# Swapping side chains on a minibinder for a nucleotidyl transferase domain

The target is a polymerase nucleotidyl transferase domain-containing protein.

Target sequence: MMPMPTVEQKIRWLVDDLQAYGPERIILFGSAARGEDDEASDLDVVIVKRTSTPFVQRGVDAVRHLRPALGAVDLFVYTPEEFQRMIEDESPFLQRAVTEGRVLYEKAA

Starting binder: SEEEEEEEARERAAIEMVFRILKRHFPDNYPELAELQATVPDMSIDEIWRRLQALNEKFEREAEERRAQ

A model of the two together, with the target as the first chain:
């Protein structure tokens, strides 16, 4: 009976679920941000969050907050300092994510 | 048990996500990541995590050394 969630429904769920993780910013990028995905496509997400956790573990910590119906997502978590440094250094990966991405959430100052 | 099997499946899905993340974050190290990924079916979950953590530390050190040159 229930149809698959749309990309926009998945985006709303993603933002809602990640609130408990405590992000400062959530950026959707990749095919979903360009409007080129289908219902089976993975979501590509950059999260900015203050943490002392090693990079390799951060996505695992974050994904545990997500409801299973979201399916596959790739969660790239950077600290604010790492994010700022990579932007200043013109990291090819992060430059693409920021240029093509949609800011889904930003914590109020 | 069924709970243990579900937890293991979830952990293996998280491992696959981490490989995708590392390959995109460290594109110059793709061959080394792909080599490890090929052996994953024969490895315990604890060993996979130890190897992934060690690779992440190695790649970060190598990147820092290249920036210092």
């Amino acid at each position: 009976m229930m149809p698959m969630p749309t990309v926009e429904q998945k985006i709303r769920w993603l933002v809602d679920d990640l609130q408990a993780y405590g992000p400062e910013r959530i950026i959707l990028f990749g095919s979903a941000a360009r409007g080129e995905d289908d219902e089976a496509s993975d979501l590509d997400v950059v999260i900015v969050k203050r943490t002392s956790t090693p990079f390799v573990q951060r996505g695992v910590d974050a994904v545990r907050h997500l409801r299973p119906a979201l399916g596959a997502v790739d969660l790239f978590v950077y600290t604010p300092e790492e994010f700022q440094r990579m932007i200043e250094d013109e990291s090819p990966f992060l430059q693409r994510a920021v240029t093509e991405g949609r800011v889904l959430y930003e914590k109020a100052a | 048990s069924e709970e243990e099997e579900e937890e293991e499946a979830r952990e293996r899905a998280a491992i696959e996500m981490v490989f995708r993340i590392l390959k995109r974050h460290f594109p110059d190290n793709y061959p080394e990541l792909a080599e490890l990924q090929a052996t994953v079916p024969d490895m315990s979950i604890d060993e996979i995590w130890r190897r992934l953590q060690a690779l992440n530390e190695k790649f970060e050190r190598e990147a820092e050394e290249r920036r210092a040159q």

Every structure and outcome here is computed, and none rests on a binding measurement.

## R24K

Can lysine stand in for arginine in the binder's first helix?

Result: The design ranks lower than the starting sequence, which remains the incumbent. R24 forms a salt bridge with target D44 and lies against the target's aromatic F29, F76 and F93. Lysine keeps all of this except F29, perhaps because it lacks arginine's broad, flat tip.

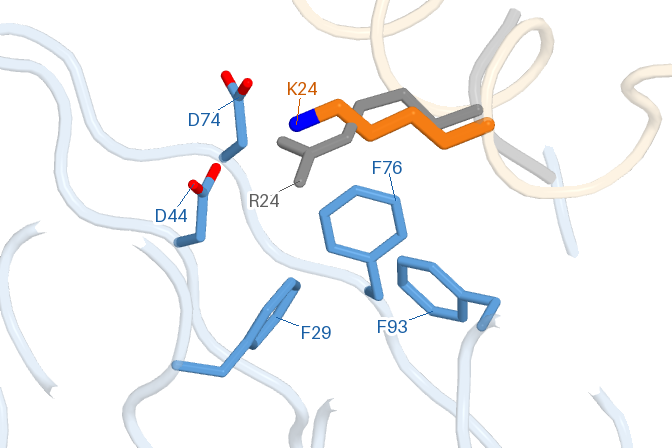
R24K near target F29, D44, F76 and F93, with the old side chain gray, the new one orange and target residues blue. Each close-up shows one of several predicted models, with close polar atoms joined by dashes; the text counts only contacts that most of the models share.

## V18Y + L52F

What do aromatic rings do at these positions in helices 1 and 3?

Result: The modelled interface deteriorates sharply. V18 only grazes target V56 and V60, and L52 grazes V56. After the swaps, the binder cannot be placed reliably. Crowding is plausible, but neither ring can be blamed individually.

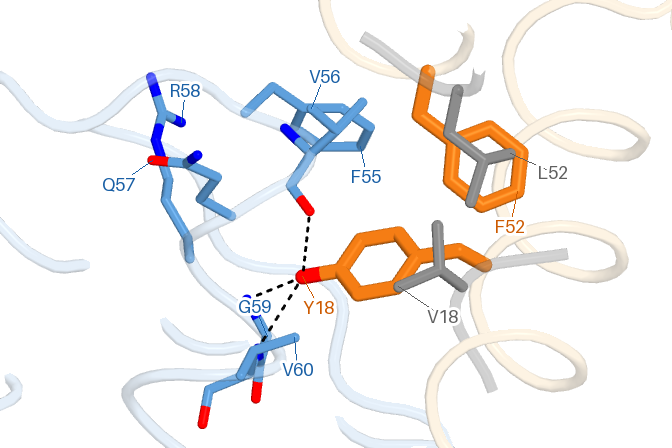
V18Y + L52F beside the target stretch from F55 to V60.

## H25I

How does isoleucine fare at position 25 of helix 1?

Result: The ranking is essentially unchanged, and the incumbent stays. H25 contacts target F55, Y78 and M86, and hydrogen-bonds to Y78. Isoleucine gives up that bond and settles against F55, F76 and F93. Nonpolar packing seems to compensate.

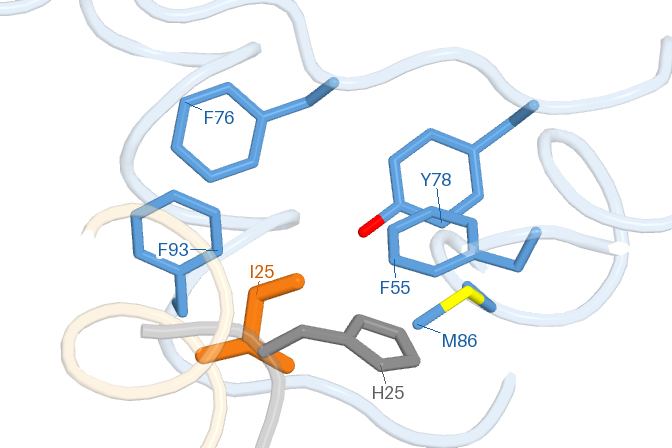
H25I among target F55, F76, Y78, M86 and F93.

## R24H

Will histidine serve at position 24?

Result: This is expected to be a much weaker binder. Histidine still touches target F76 and F93, but loses both F29 and the salt bridge to D44. Being shorter and mostly uncharged, it is probably a poor partner for the aspartate.

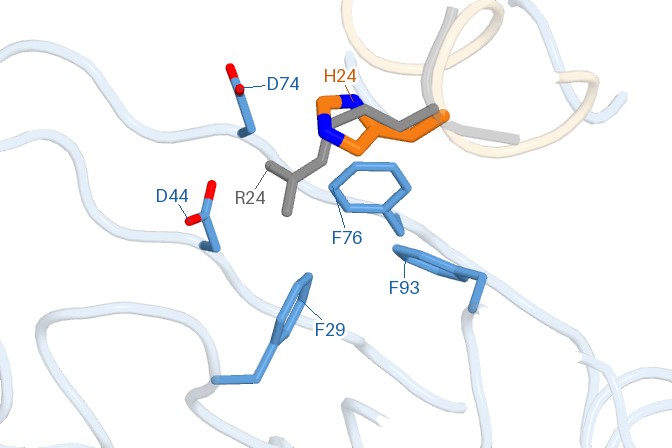
R24H with target F29, D44, D74, F76 and F93.

## M17H + W49L

What follows from histidine in helix 1 and leucine in helix 3?

Result: The pair is predicted to destabilize the complex severely. M17 lies across target G59, V60, V63 and D74. Histidine drops V60, adds L75 and hydrogen-bonds to the V73 backbone. Meanwhile, leucine barely reaches target V60, where W49 rested. Thinner cover over this nonpolar patch may explain the loss, though the swaps' shares are unclear.

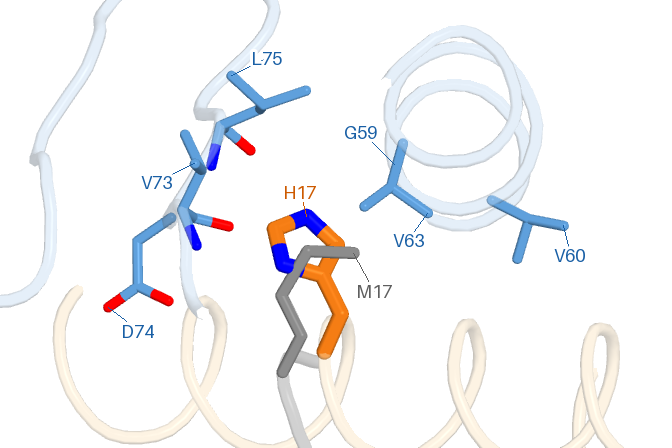
M17H with target G59, V60, V63, V73, D74 and L75.

## L52E

Does position 52 in helix 3 suit a negative charge?

Result: The design ranks lower. Leucine and glutamate both merely brush target V56, so the contacts explain little. Leucine may help hold the binder's own helices together.

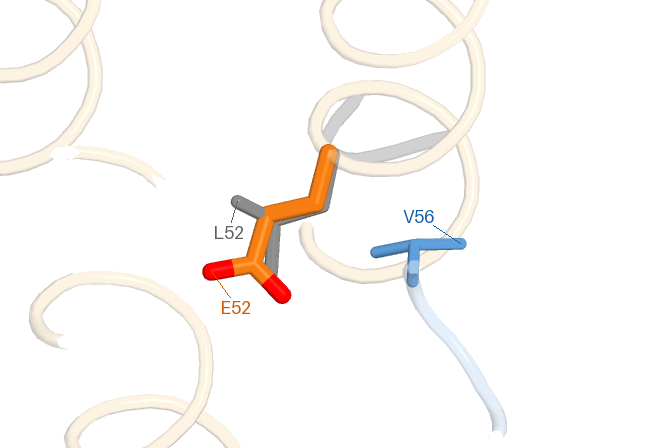
L52E beside target V56.

## E60D

Does shortening this helix 3 glutamate matter?

Result: The modelled interface is about as good as before, and E60 stays. Glutamate skims target F55, while aspartate makes no consistent contact. So faint a touch apparently contributes little.

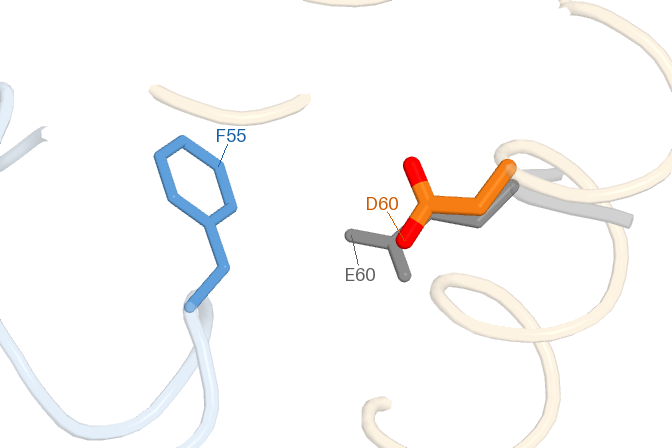
E60D near target F55.

## L22K

What happens with lysine at position 22 of helix 1?

Result: A far weaker binder is expected. L22 rests against target F55, and the lysine design has no dependable docked arrangement. The likely cause is a charge placed where the phenyl ring favors a hydrocarbon neighbor.

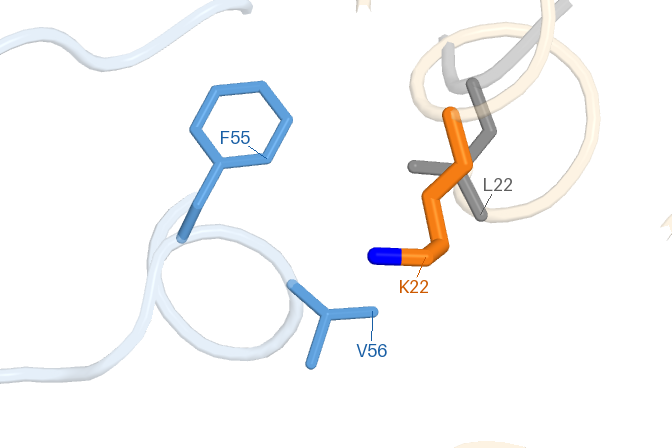
L22K with target F55 and V56.

## H25Y

How does tyrosine compare with histidine at position 25?

Result: It ranks far lower. Histidine fits among target F55, Y78 and M86, but with tyrosine the binder's placement becomes uncertain. Since isoleucine is tolerated, the longer, rigid ring is a likelier culprit than the loss of histidine itself.

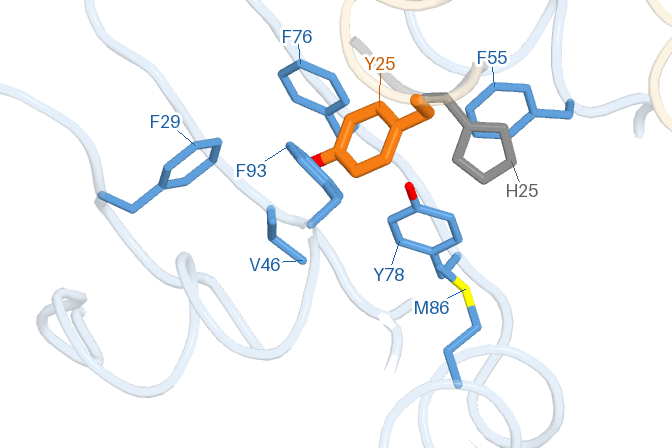
H25Y laid onto the earlier design's pose, with target F55, F76, Y78, M86 and F93.

## I21M + N56H

What do methionine in helix 1 and histidine in helix 3 bring?

Result: The modelled interface improves, and this design becomes the incumbent. M21 keeps isoleucine's contacts with target F55 and F76 but lets go of L75. Binder H56 trades asparagine's hydrogen bond to the target's V56 backbone for contact with F55, while still touching V56.

Nearby, binder L22 gains target V56, W49 gains Q57, and M17 shifts from V60 and D74 toward L75. A snugger fit around F55 and V56 may be responsible, but neither swap can take sole credit.

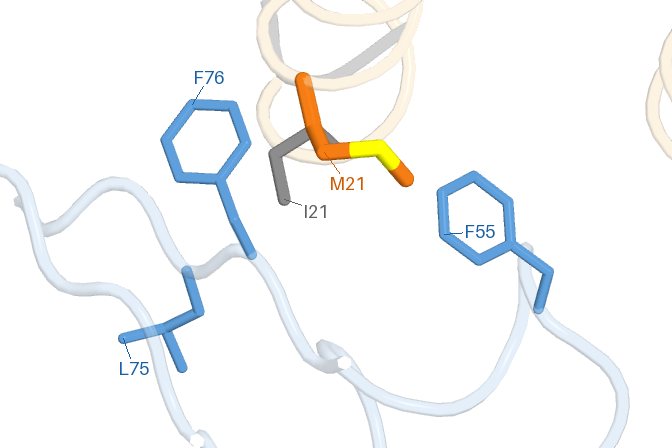
I21M with target F55, L75 and F76.

## A14E

What does glutamate do at position 14 of helix 1?

Result: The swap is predicted to stabilize the complex, and it joins M21 and H56 in the incumbent. Alanine contacts only target V60. Glutamate keeps that contact and extends to target R64, forming a salt bridge. Its hydrocarbon stem appears to suit the valine while its charged tip suits the arginine.

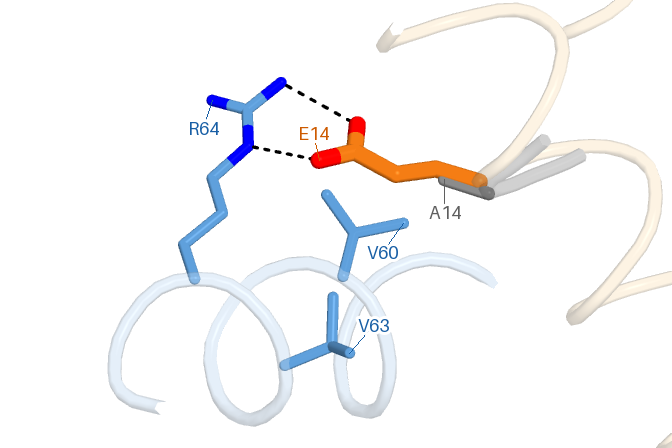
A14E with target V60, V63 and R64.

## H25R + Y30A

How do arginine in helix 1 and alanine in helix 2 work together?

Result: The modelled interface deteriorates badly. R25 preserves the hydrogen bond to target Y78 and touches F93, but abandons F55 and M86. Binder R20 also loses a hydrogen bond that the incumbent makes to the target's V73 backbone. Position 30 has no lasting target contact in either form, though removing tyrosine could disturb the binder's fold.

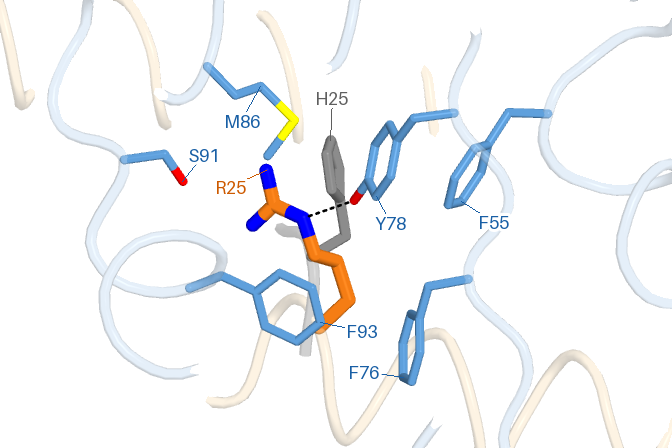
H25R with target F55, F76, Y78, M86 and F93.

## E14P

Can proline take over position 14?

Result: It ranks below the incumbent. Proline retains target V60 but loses R64, supporting the idea that the salt bridge matters. It also lacks the backbone NH needed for a helical hydrogen bond, which may add to the cost.

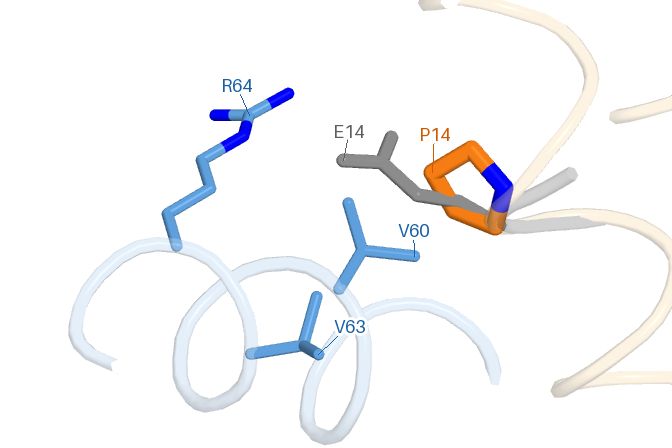
E14P with target V60, V63 and R64.

## W49L

What does leucine at position 49 do on its own?

Result: The design is expected to be a considerably weaker binder. Tryptophan spans target Q57 and V60, whereas leucine makes only glancing contact with V56 and Q57. Binder H25 also slips off target F55, as it did with M17H + W49L. The large ring seems to steady the wider interface, and its removal could account for much of that earlier drop.

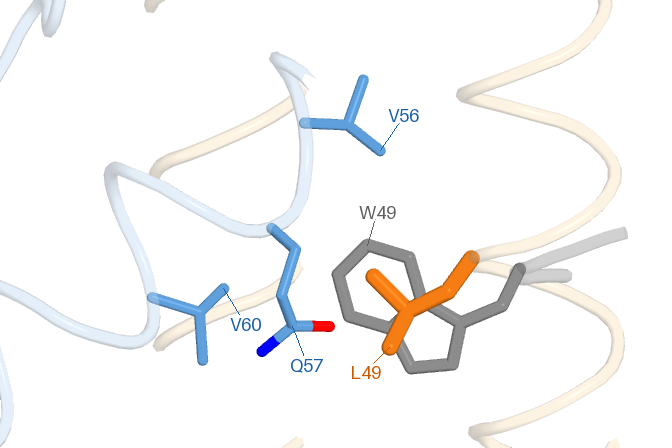
W49L with target V56, Q57 and V60.

## M21V + H25R

How do valine and arginine fare a turn apart in helix 1?

Result: They are predicted to destabilize the complex. Valine still touches target F55 and F76, as methionine does. R25 stays against target Y78 and M86 but loses F55 and the Y78 hydrogen bond. The visible damage centers on position 25, although valine's share cannot be separated.

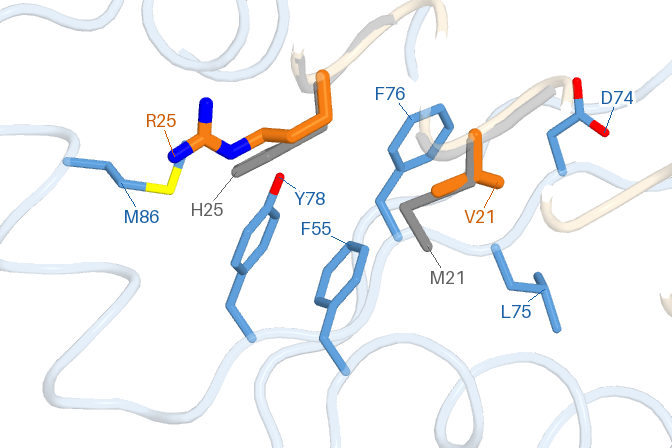
M21V + H25R with target F55, F76, Y78 and M86.

## R24K on the current incumbent

How does lysine fare at position 24 alongside E14, M21 and H56?

Result: The design ranks about level, so arginine stays. R24 now forms salt bridges with target D44 and D74. Lysine keeps both, along with F76, and again loses F29. The added acidic partner may explain why that loss matters less here.

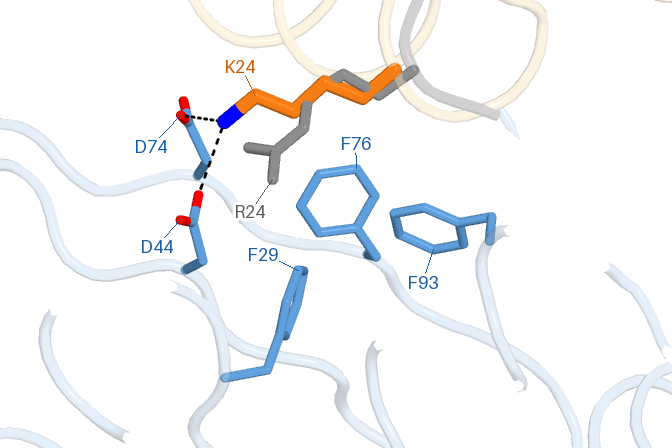
R24K with target F29, D44, D74, F76 and F93.

## H25R + R67K

What comes of arginine at position 25 with lysine near the end of helix 3?

Result: This design ranks far lower. R25 hydrogen-bonds to target Y78 and touches M86 and F93, but again leaves F55. K67 gains a salt bridge to target D89 while remaining, like R67, near the positive R85. Every design with R25 loses its F55 contact and binder R20's bond to target V73, which casts suspicion on the arginine, though it is never tested alone.

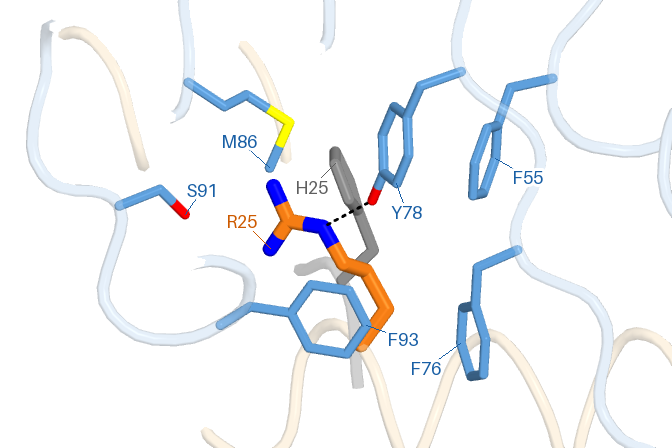
H25R with target F55, F76, Y78, M86 and F93.

## The final design

The best design carries A14E + I21M + N56H. It ranks higher than the start, and its interface is predicted with confidence.

Final binder: SEEEEEEEARERAEIEMVFRMLKRHFPDNYPELAELQATVPDMSIDEIWRRLQALHEKFEREAEERRAQ

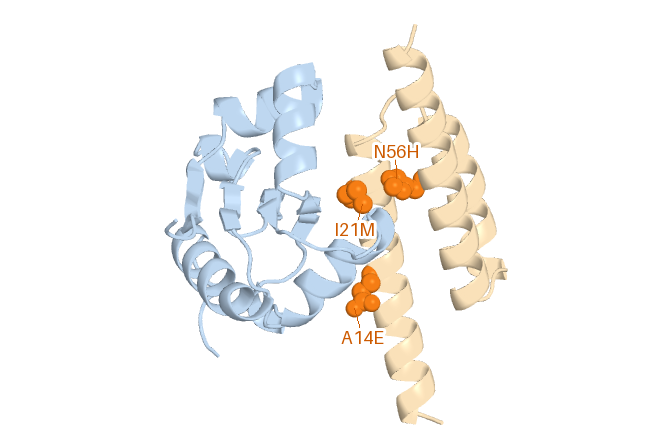
The final complex, with the target pale blue, the binder pale orange and the changed side chains as orange spheres.

## What this target wants

The predictions favor largely nonpolar cover over target F55, V56 and F76, supplied by binder M21, L22 and H56. Next door, M17 lies over target G59 and V63, and the bulky W49 covers Q57 and V60. Position 25 does best with a medium-sized side chain that stays against target F55, either histidine or isoleucine.

Around this patch, the models favor long, complementary charges: binder E14 for target R64, R20 for D74, and R24 for D44 and D74. Lysine can serve at position 24 in the final background.

The predictions argue against proline at binder position 14, lysine at 22, histidine at 24, tyrosine and probably arginine at 25, leucine at 49, glutamate at 52, and paired aromatic rings at 18 and 52. A new salt bridge helps in these models when the existing packing largely survives, but does not rescue designs in which position 25 pulls away from target F55.